A surface made largely of strands and loops poses a chemical problem for a helical binder. It presents polar side chains, charges of both signs and exposed backbone groups, all of which water already satisfies, so the binder must repay the loss of that water with well-placed hydrogen bonds and close nonpolar contact. The surface here belonged to an H-type lectin domain protein from Rhodobacterales.

Target sequence: MQRAMSESLSYISIDQGREQLFSHFDTDGEMWTGSGPRQVSTRITFNNAFAGPPAVNVSISMWDVGRSANLRAEILAQNISSDGFDMVFRTWGDSQIARIGADWIAIGAAVDPTLWQVDGA

The starting design was a 79-residue minibinder: SNNRLNENGIPILDLAQMKESARHIAESQKSFAEEMGYSPERVAKQKRSAKEDVRQKAEYRGFEGDLDELDKIIDEIMQ

Structure prediction before any mutation:
């Protein structure tokens, strides 16, 4: 069981999800039809805020790309705060990116001990 | 926190949350266009794509409110 420690001890909170960043194939969007540096960014809001900025990992979980150009893709988390982060996807050159979906996980310190079961099972 | 989920098990966004998402998308694209030196014509294409991205997010997140309010945010920021 837990050792007898003060309520000031922080516990770890984990949040995760998935996101469809864009689908540009049927809309002739820039990621599919354009060239040179291009990006899509969206804000991810955590289901429950952390005490401070958590560690965040983002992974492409679905990509739909054209076959006539090299795949050039970068996905990252930026502007990580206690309540969310920016999920950013970038491509460049002549790459043709039709659709991108991504999974994310955040791990960080829990907020407000009254939301945790420190004296529970 | 909001625990309502759509048919795909993903938390549903309301109008205030979708407005904030639209603002973020528009500001991010505007900043990127400035950094990359996009021409006015390319910014116009980027703007159309941003509106579609917001609409796709609204659909994915189960939003059923007024999409015109979201379009206005894109128009205001990416001008």
């Amino acid at each position: 069981m837990q050792r007898a420690m003060s309520e000031s001890l922080s516990y770890i909170s984990i949040d995760q999800g998935r996101e469809q960043l864009f689908s540009h194939f049927d809309t002739d969007g820039e990621m599919w039809t354009g060239s040179g540096p291009r990006q899509v960014s969206t804000r991810i809001t955590f289901n429950n805020a952390f005490a401070g900025p958590p560690a965040v990992n983002v992974s492409i979980s679905m990509w739909d790309v054209g076959r006539s150009a090299n795949l050039r893709a970068e996905i990252l988390a930026q502007n990580i705060s206690s309540d969310g982060f920016d999920m950013v996807f970038r491509t460049w050159g002549d790459s043709q990116i039709a659709r991108i979906g991504a999974d994310w996980i955040a791990i960080g310190a829990a907020v407000d001990p009254t939301l945790w079961q420190v004296d529970g099972a | 926190s909001n625990n309502r989920l759509n048919e795909n098990g993903i938390p549903i966004l309301d109008l205030a949350q979708m407005k904030e998402s639209a603002r973020h998308i528009a500001e991010s694209q505007k900043s990127f266009a400035e950094e990359m030196g996009y021409s006015p014509e390319r910014v116009a294409k980027q703007k159309r794509s941003a509106k579609e991205d917001v609409r796709q997010k609204a659909e994915y997140r189960g939003f059923e409110g007024d999409l015109d309010e979201l379009d206005k945010i894109i128009d205001e920021i990416m001008q």

Every structure and every effect on binding described here was predicted by computer, and none was measured.

The starting design met the target mainly through two helices. From helix 1, the binder's His24 lay against target Thr42, Arg43 and Asp86, while Ser28, Gln29, Phe32 and Met36 followed the target stretch from Pro37 to Gln39. Tyr38 sat in the binder's connecting loop, and helix 2 reached from target Glu30 to target Glu19. Each mutant was compared with the current lead, the best design up to that point.

Variant S28Y had a lower predicted affinity than the starting design. The binder's Ser28, in helix 1, had hydrogen-bonded to target Gln39. Tyrosine gave up that bond, resting instead on target Ser41, Asp86 and Val88 and bonding to Gln78, Asn79 and Asp86. The broader contact did not pay, perhaps because a bulky ring was awkward here or because these polar groups were costly to take out of water.

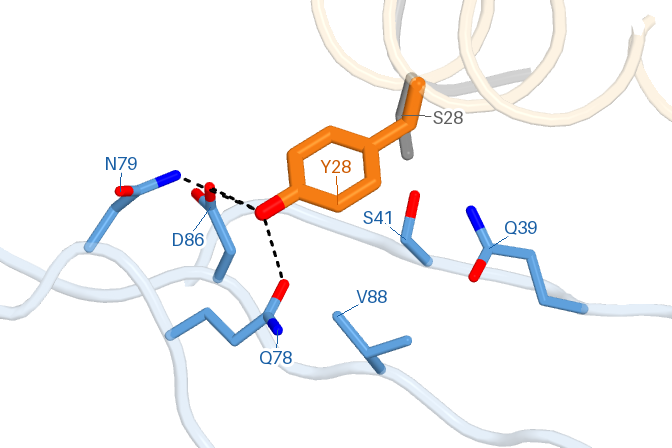
S28Y near target Gln39, Ser41, Asn79 and Asp86, with the old side chain gray, the new one orange and target residues blue. The close-ups each come from a single predicted structure, whose polar contacts are dashed; the discussion ignores those that don't recur across predictions.

Within the binder, the combination of H24E, F32Y, Y38P and K57I greatly decreased predicted affinity. No reliable bound structure emerged. In the current lead, these positions had engaged target Ser41 and Asp86 (His24), Pro37 to Gln39 (Phe32), the Pro37 backbone (Tyr38), and Thr42 and Arg43 (Lys57). Glutamate might have been repelled by target Asp86, but no replacement could be blamed individually.

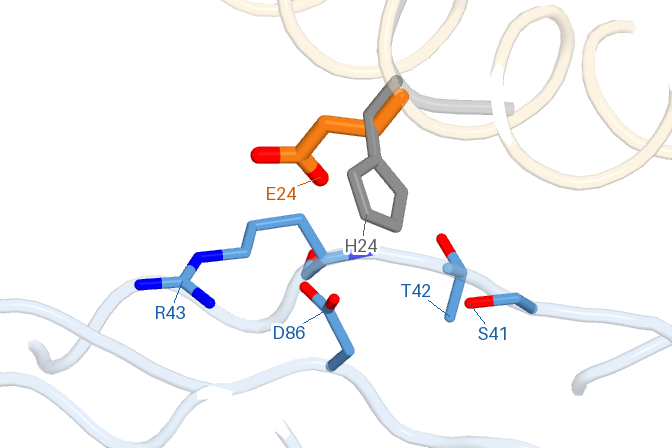
H24E overlaid on the earlier design's pose, with target Ser41, Thr42, Arg43 and Asp86.

On the matter of K45D, predicted binding improved, and this mutant became the current lead. The binder's Lys45, in helix 2, had only grazed target Glu30, and aspartate made no lasting contact. Elsewhere, binder Ile25 settled against target Thr42, and Ser28 and Gln29 added bonds to target Gln39, while His24 loosened its hold on target Ser41, Thr42 and Asp86. The local contacts did not explain the gain, although a shift of helix 1 may have contributed.

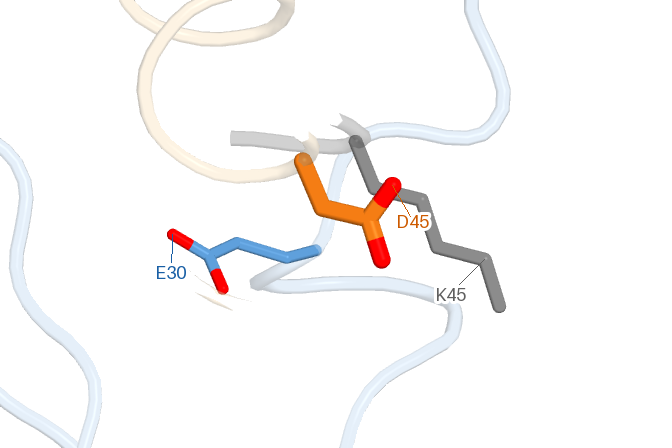
K45D beside target Glu30.

The computed binding call for F32D with R48W was a large loss. The complex could not be modelled with confidence. The binder's Phe32 had covered target Pro37, Arg38, Gln39 and Arg90, whereas Arg48 had merely brushed target Thr27 and Asp28. Trading a broad ring for a small charged group seemed the likelier cause, though the two replacements were not separated.

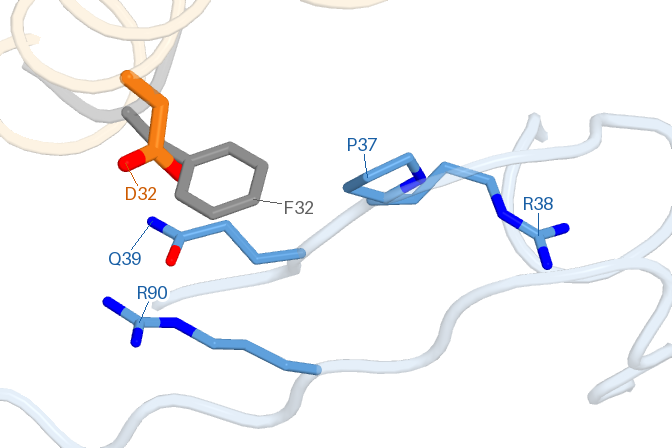
F32D superimposed on the earlier design's pose, with target Pro37, Arg38, Gln39 and Arg90.

Variant Y38S showed a much lower predicted affinity than the current lead. The binder's Tyr38 had reached from its loop to hydrogen-bond with the backbone of target Pro37. Serine also has a hydroxyl, but it made no stable contact, presumably because it was too short. Bonds from binder Ser28 and Gln29 to target Gln39, and from Ser28 to target Ser41, disappeared as well, suggesting that the tyrosine helped seat helix 1.

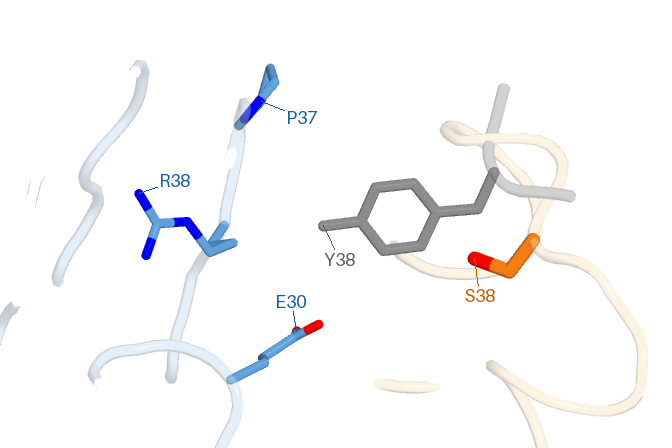
Y38S with target Glu30, Pro37 and Arg38.

Introducing N2S and Q29K into the binder increased its predicted affinity, and both replacements were carried forward. Position 2 had no lasting contact before or after. The binder's Gln29 had bonded to target Gln39, whereas lysine only skimmed target Val40. Binder Ser28 lost its bonds to Gln39 and Ile25 left target Thr42, but His24 regained its bond to target Ser41 and lay against Ser41 and Thr42. Better seating of the histidine may have outweighed the losses, though neither replacement could be credited alone.

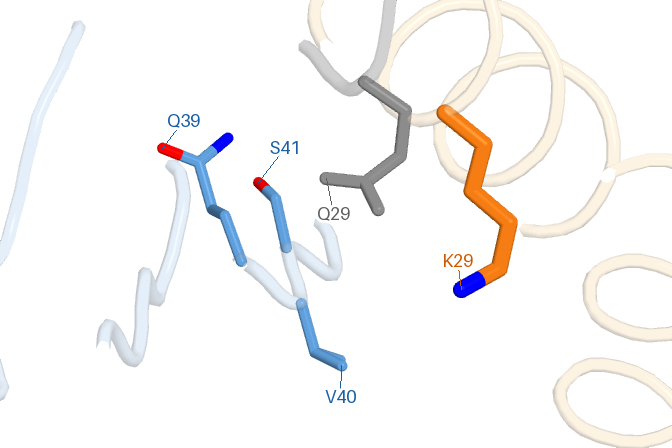
Q29K with target Gln39, Val40 and Ser41.

As for Y60I, modelled binding suffered. The binder's Tyr60, in helix 2, had spread across target Arg18, Glu19 and Gln20, while isoleucine reached only Gln20. The neighboring salt bridge from binder Arg61 to target Glu19 was also lost. A flat ring probably covered these long side chains better than a compact, branched group could.

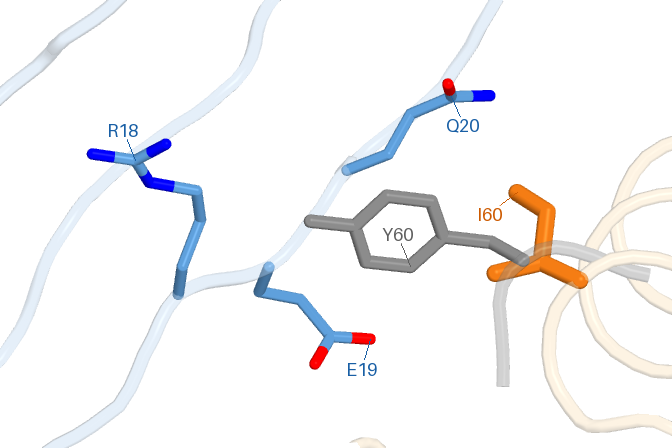
Y60I with target Arg18, Glu19 and Gln20.

The predicted call for P11R, Q17E, S49F and D68E together was a gain, and all four entered the current lead. The binder's Pro11 had scarcely met target Asn47, whereas arginine lay along it and formed a hydrogen bond. Ser49 had only grazed target His24, while Phe49 rested on target Glu30. Glu17 lightly touched target Thr45, and position 68 stayed out of contact. Binder Ser28 recovered its bond to target Gln39, and Arg48 lost one to the target Thr27 backbone. The longer reach at 11 and larger surface at 49 were plausible contributors, but neither was tested alone.

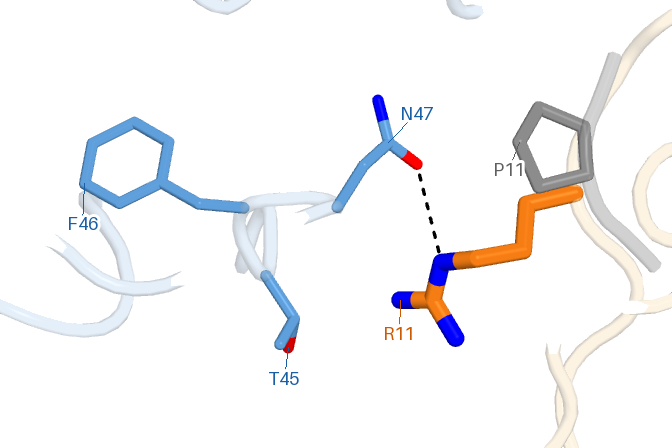
P11R with target Thr45, Phe46 and Asn47.

The variant carrying K29S and K57I had a far lower predicted affinity. It yielded no trustworthy complex. The binder's Lys29 had been marginal, but Lys57 had hydrogen-bonded to target Thr42 and the Arg43 backbone. Isoleucine has no side-chain donor, which made it the stronger suspect, although serine may have shared the responsibility.

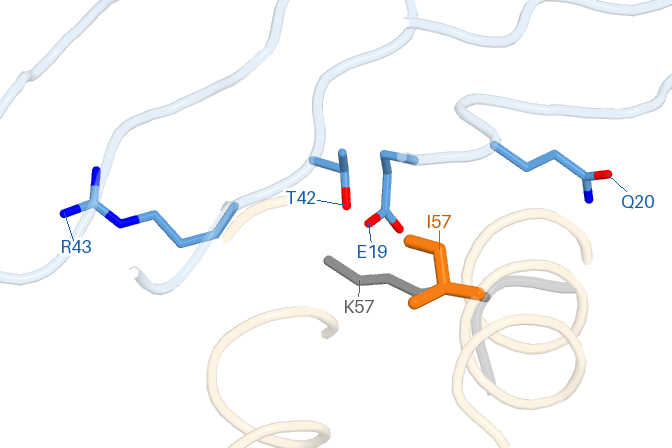
K57I overlaid on the earlier design's pose, with target Glu19, Gln20, Thr42 and Arg43.

Within the binder, E17W, S28N, Y38D and R42N together sharply decreased computed affinity. Trp17 found no lasting partner, and Asp38 lost the bond to target Pro37. Asn42 gave up arginine's salt bridge to target Glu30 and its bond to the Ser35 backbone. Asn28 bonded to target Gln39, Ser41 and Asp86, and binder Ile25 and Lys29 gained contacts, but His24 slipped from target Ser41 and Thr42. The new contacts apparently could not offset these combined losses.

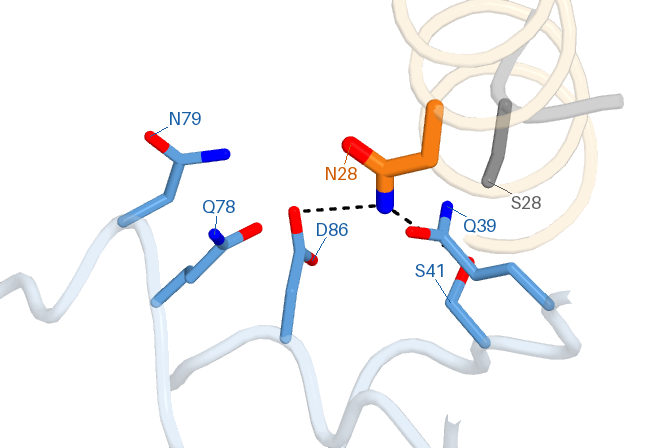
S28N with target Gln39, Ser41, Gln78, Asn79 and Asp86.

With H24K and Q56T, predicted binding suffered badly. The mutant could not be placed reliably on the target. The binder's His24 had fitted among target Ser41, Thr42, Arg43 and Asp86, and Gln56 had lain against target Ser23 and bonded to its backbone. Lysine might have paired with Asp86, but it lacked a ring and brought positive charge near Arg43, while threonine may have been too short. Either could have mattered.

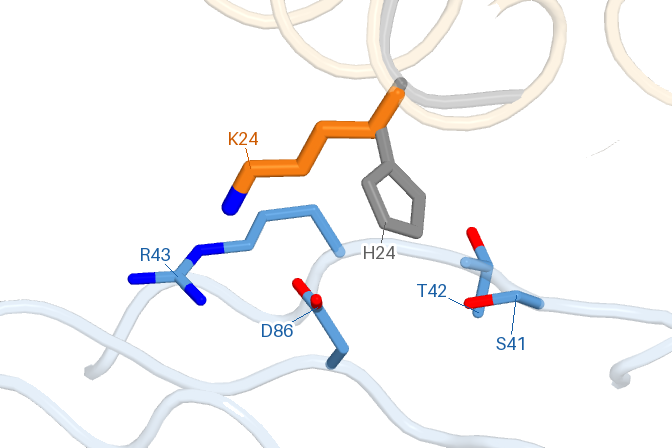
H24K superimposed on the earlier design's pose, with target Ser41, Thr42, Arg43 and Asp86.

The modelled call for H24R, F32Y, Y38L and Q46N was a large loss. No dependable bound arrangement was found. Arginine was longer than the histidine it replaced, tyrosine added a hydroxyl to the ring over target Pro37 to Gln39, and leucine could not donate a side-chain bond to the Pro37 backbone. Asparagine shortened the binder's Gln46, which had bonded to target Glu30. Their separate effects remained unknown.

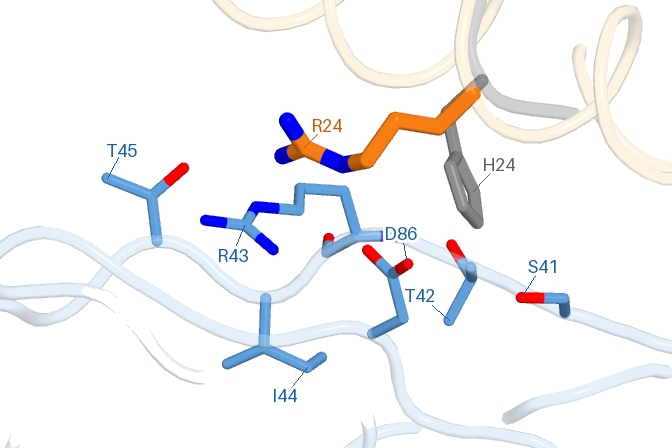
H24R overlaid on the earlier design's pose, with target Ser41 through Thr45 and Asp86.

Variant K57V had a lower predicted affinity than the current lead. The binder's Lys57 had bonded to target Thr42 and the Arg43 backbone, and valine made no persistent contact. This single replacement suggested that the position needed length and a donor at the tip. The loss was smaller than in the mutants containing K57I, so their other replacements may have added to the damage.

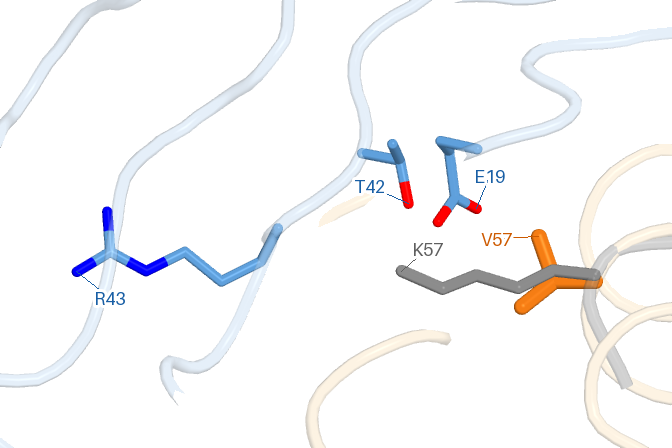
K57V with target Glu19, Thr42 and Arg43.

The H24W change in the binder greatly decreased its expected affinity. Tryptophan still lay against target Arg43 and Asp86, but it lost histidine's bond to Ser41 and its contact with Ser41 and Thr42. Binder Ile25 moved against target Thr42 without making up the difference. The site seemed to suit a compact polar ring, consistent with the mutants that carried glutamate, lysine or arginine here.

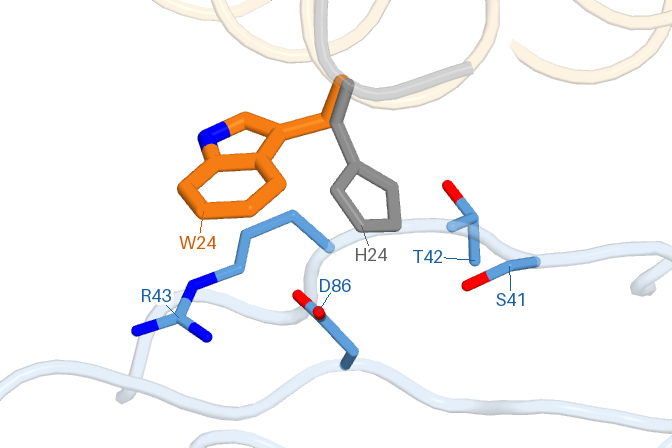
H24W with target Ser41, Thr42, Arg43 and Asp86.

On the matter of R11S, Y38I, Q46E and E52D, predicted binding suffered severely. No credible complex was obtained. The replacements altered binder side chains that had engaged target Asn47, Pro37, Glu30 and Thr27, respectively. Glu46 would have set a negative charge near target Glu30, and Ile38 lacked tyrosine's hydroxyl, but the cause could not be narrowed to one position.

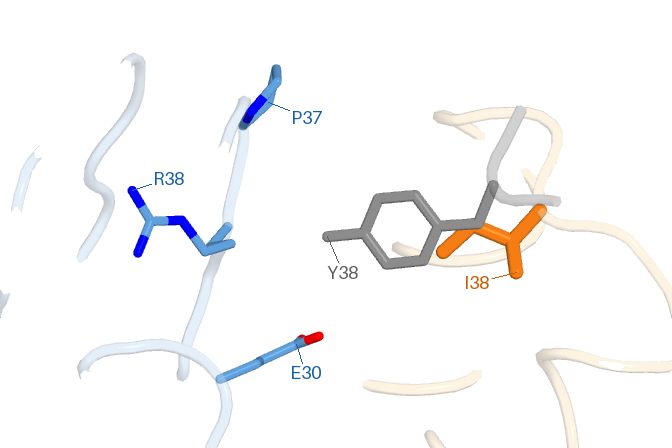
Y38I superimposed on the earlier design's pose, with target Glu30, Pro37 and Arg38.

The computed call for R11L, I25M, F32I and E52D was a large loss. The binder's Leu11 lost the bond to target Asn47, and Ile32 kept contact with target Gln39 but left Pro37 and Arg38. Met25 stayed marginal, and Asp52 still rested on target Thr27. Binder Met36 and Tyr38 also released target Pro37, and Ser28 lost its bond to Gln39, although Ile10 gained contact with target Arg18. Removing the ring at 32 may have loosened this end of the interface, but it was not tested alone.

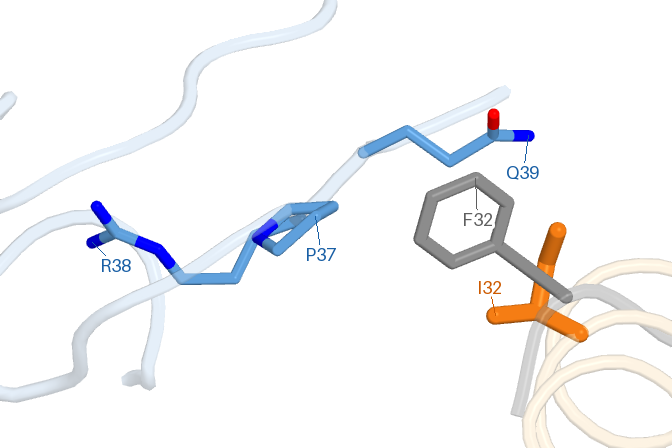
F32I with target Pro37, Arg38 and Gln39.

The variant with D53P and Q56W had a far lower predicted affinity. Its position on the target could not be established. The binder's Asp53 had hydrogen-bonded to target His24, and Gln56 to the target Ser23 backbone. Proline removed an acceptor and probably distorted helix 2, while tryptophan may have crowded Ser23. Either could account for the result.

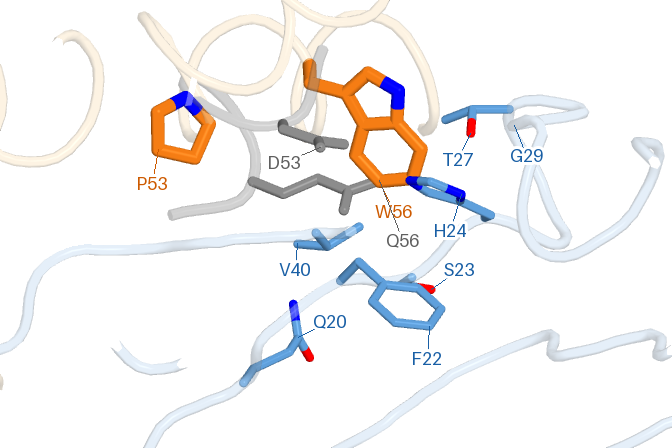
Q56W and D53P overlaid on the earlier design's pose, with target Phe22, Ser23, His24, Thr27 and nearby residues.

The best design overall carried N2S, P11R, Q17E, Q29K, K45D, S49F and D68E, and its predicted binding was far better than that of the starting design, with a confidently modelled interface.

Final sequence: SSNRLNENGIRILDLAEMKESARHIAESKKSFAEEMGYSPERVADQKRFAKEDVRQKAEYRGFEGDLEELDKIIDEIMQ

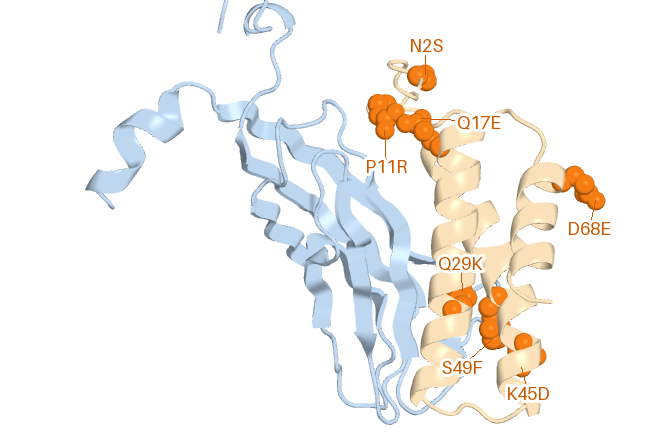
The whole final complex, with the target pale blue, the binder pale orange and side chains that differ from the start as orange spheres.

The predictions favored a binder that matched this polar surface in both reach and shape. Single replacements gave the clearest evidence, supporting histidine at binder position 24 against target Ser41 to Arg43 and Asp86, tyrosine at 38 reaching the Pro37 backbone, lysine at 57 donating bonds to Thr42 and Arg43, and an aromatic ring at 60 across Glu19 and Gln20. Serine was preferred to tyrosine at 28, and aspartate to lysine at 45.

With less certainty, since these changed only in combination, the predictions favored binder Phe32 over target Pro37 to Gln39, Arg11 at Asn47, Asp53 and Gln56 at target His24 and Ser23, and Arg42, Gln46 and Phe49 around Glu30. They argued against enlarging or charging position 24, shortening the donors at 38 and 57, removing the rings at 32 and 60, and putting proline in helix 2. Added contacts alone did not ensure better predicted binding.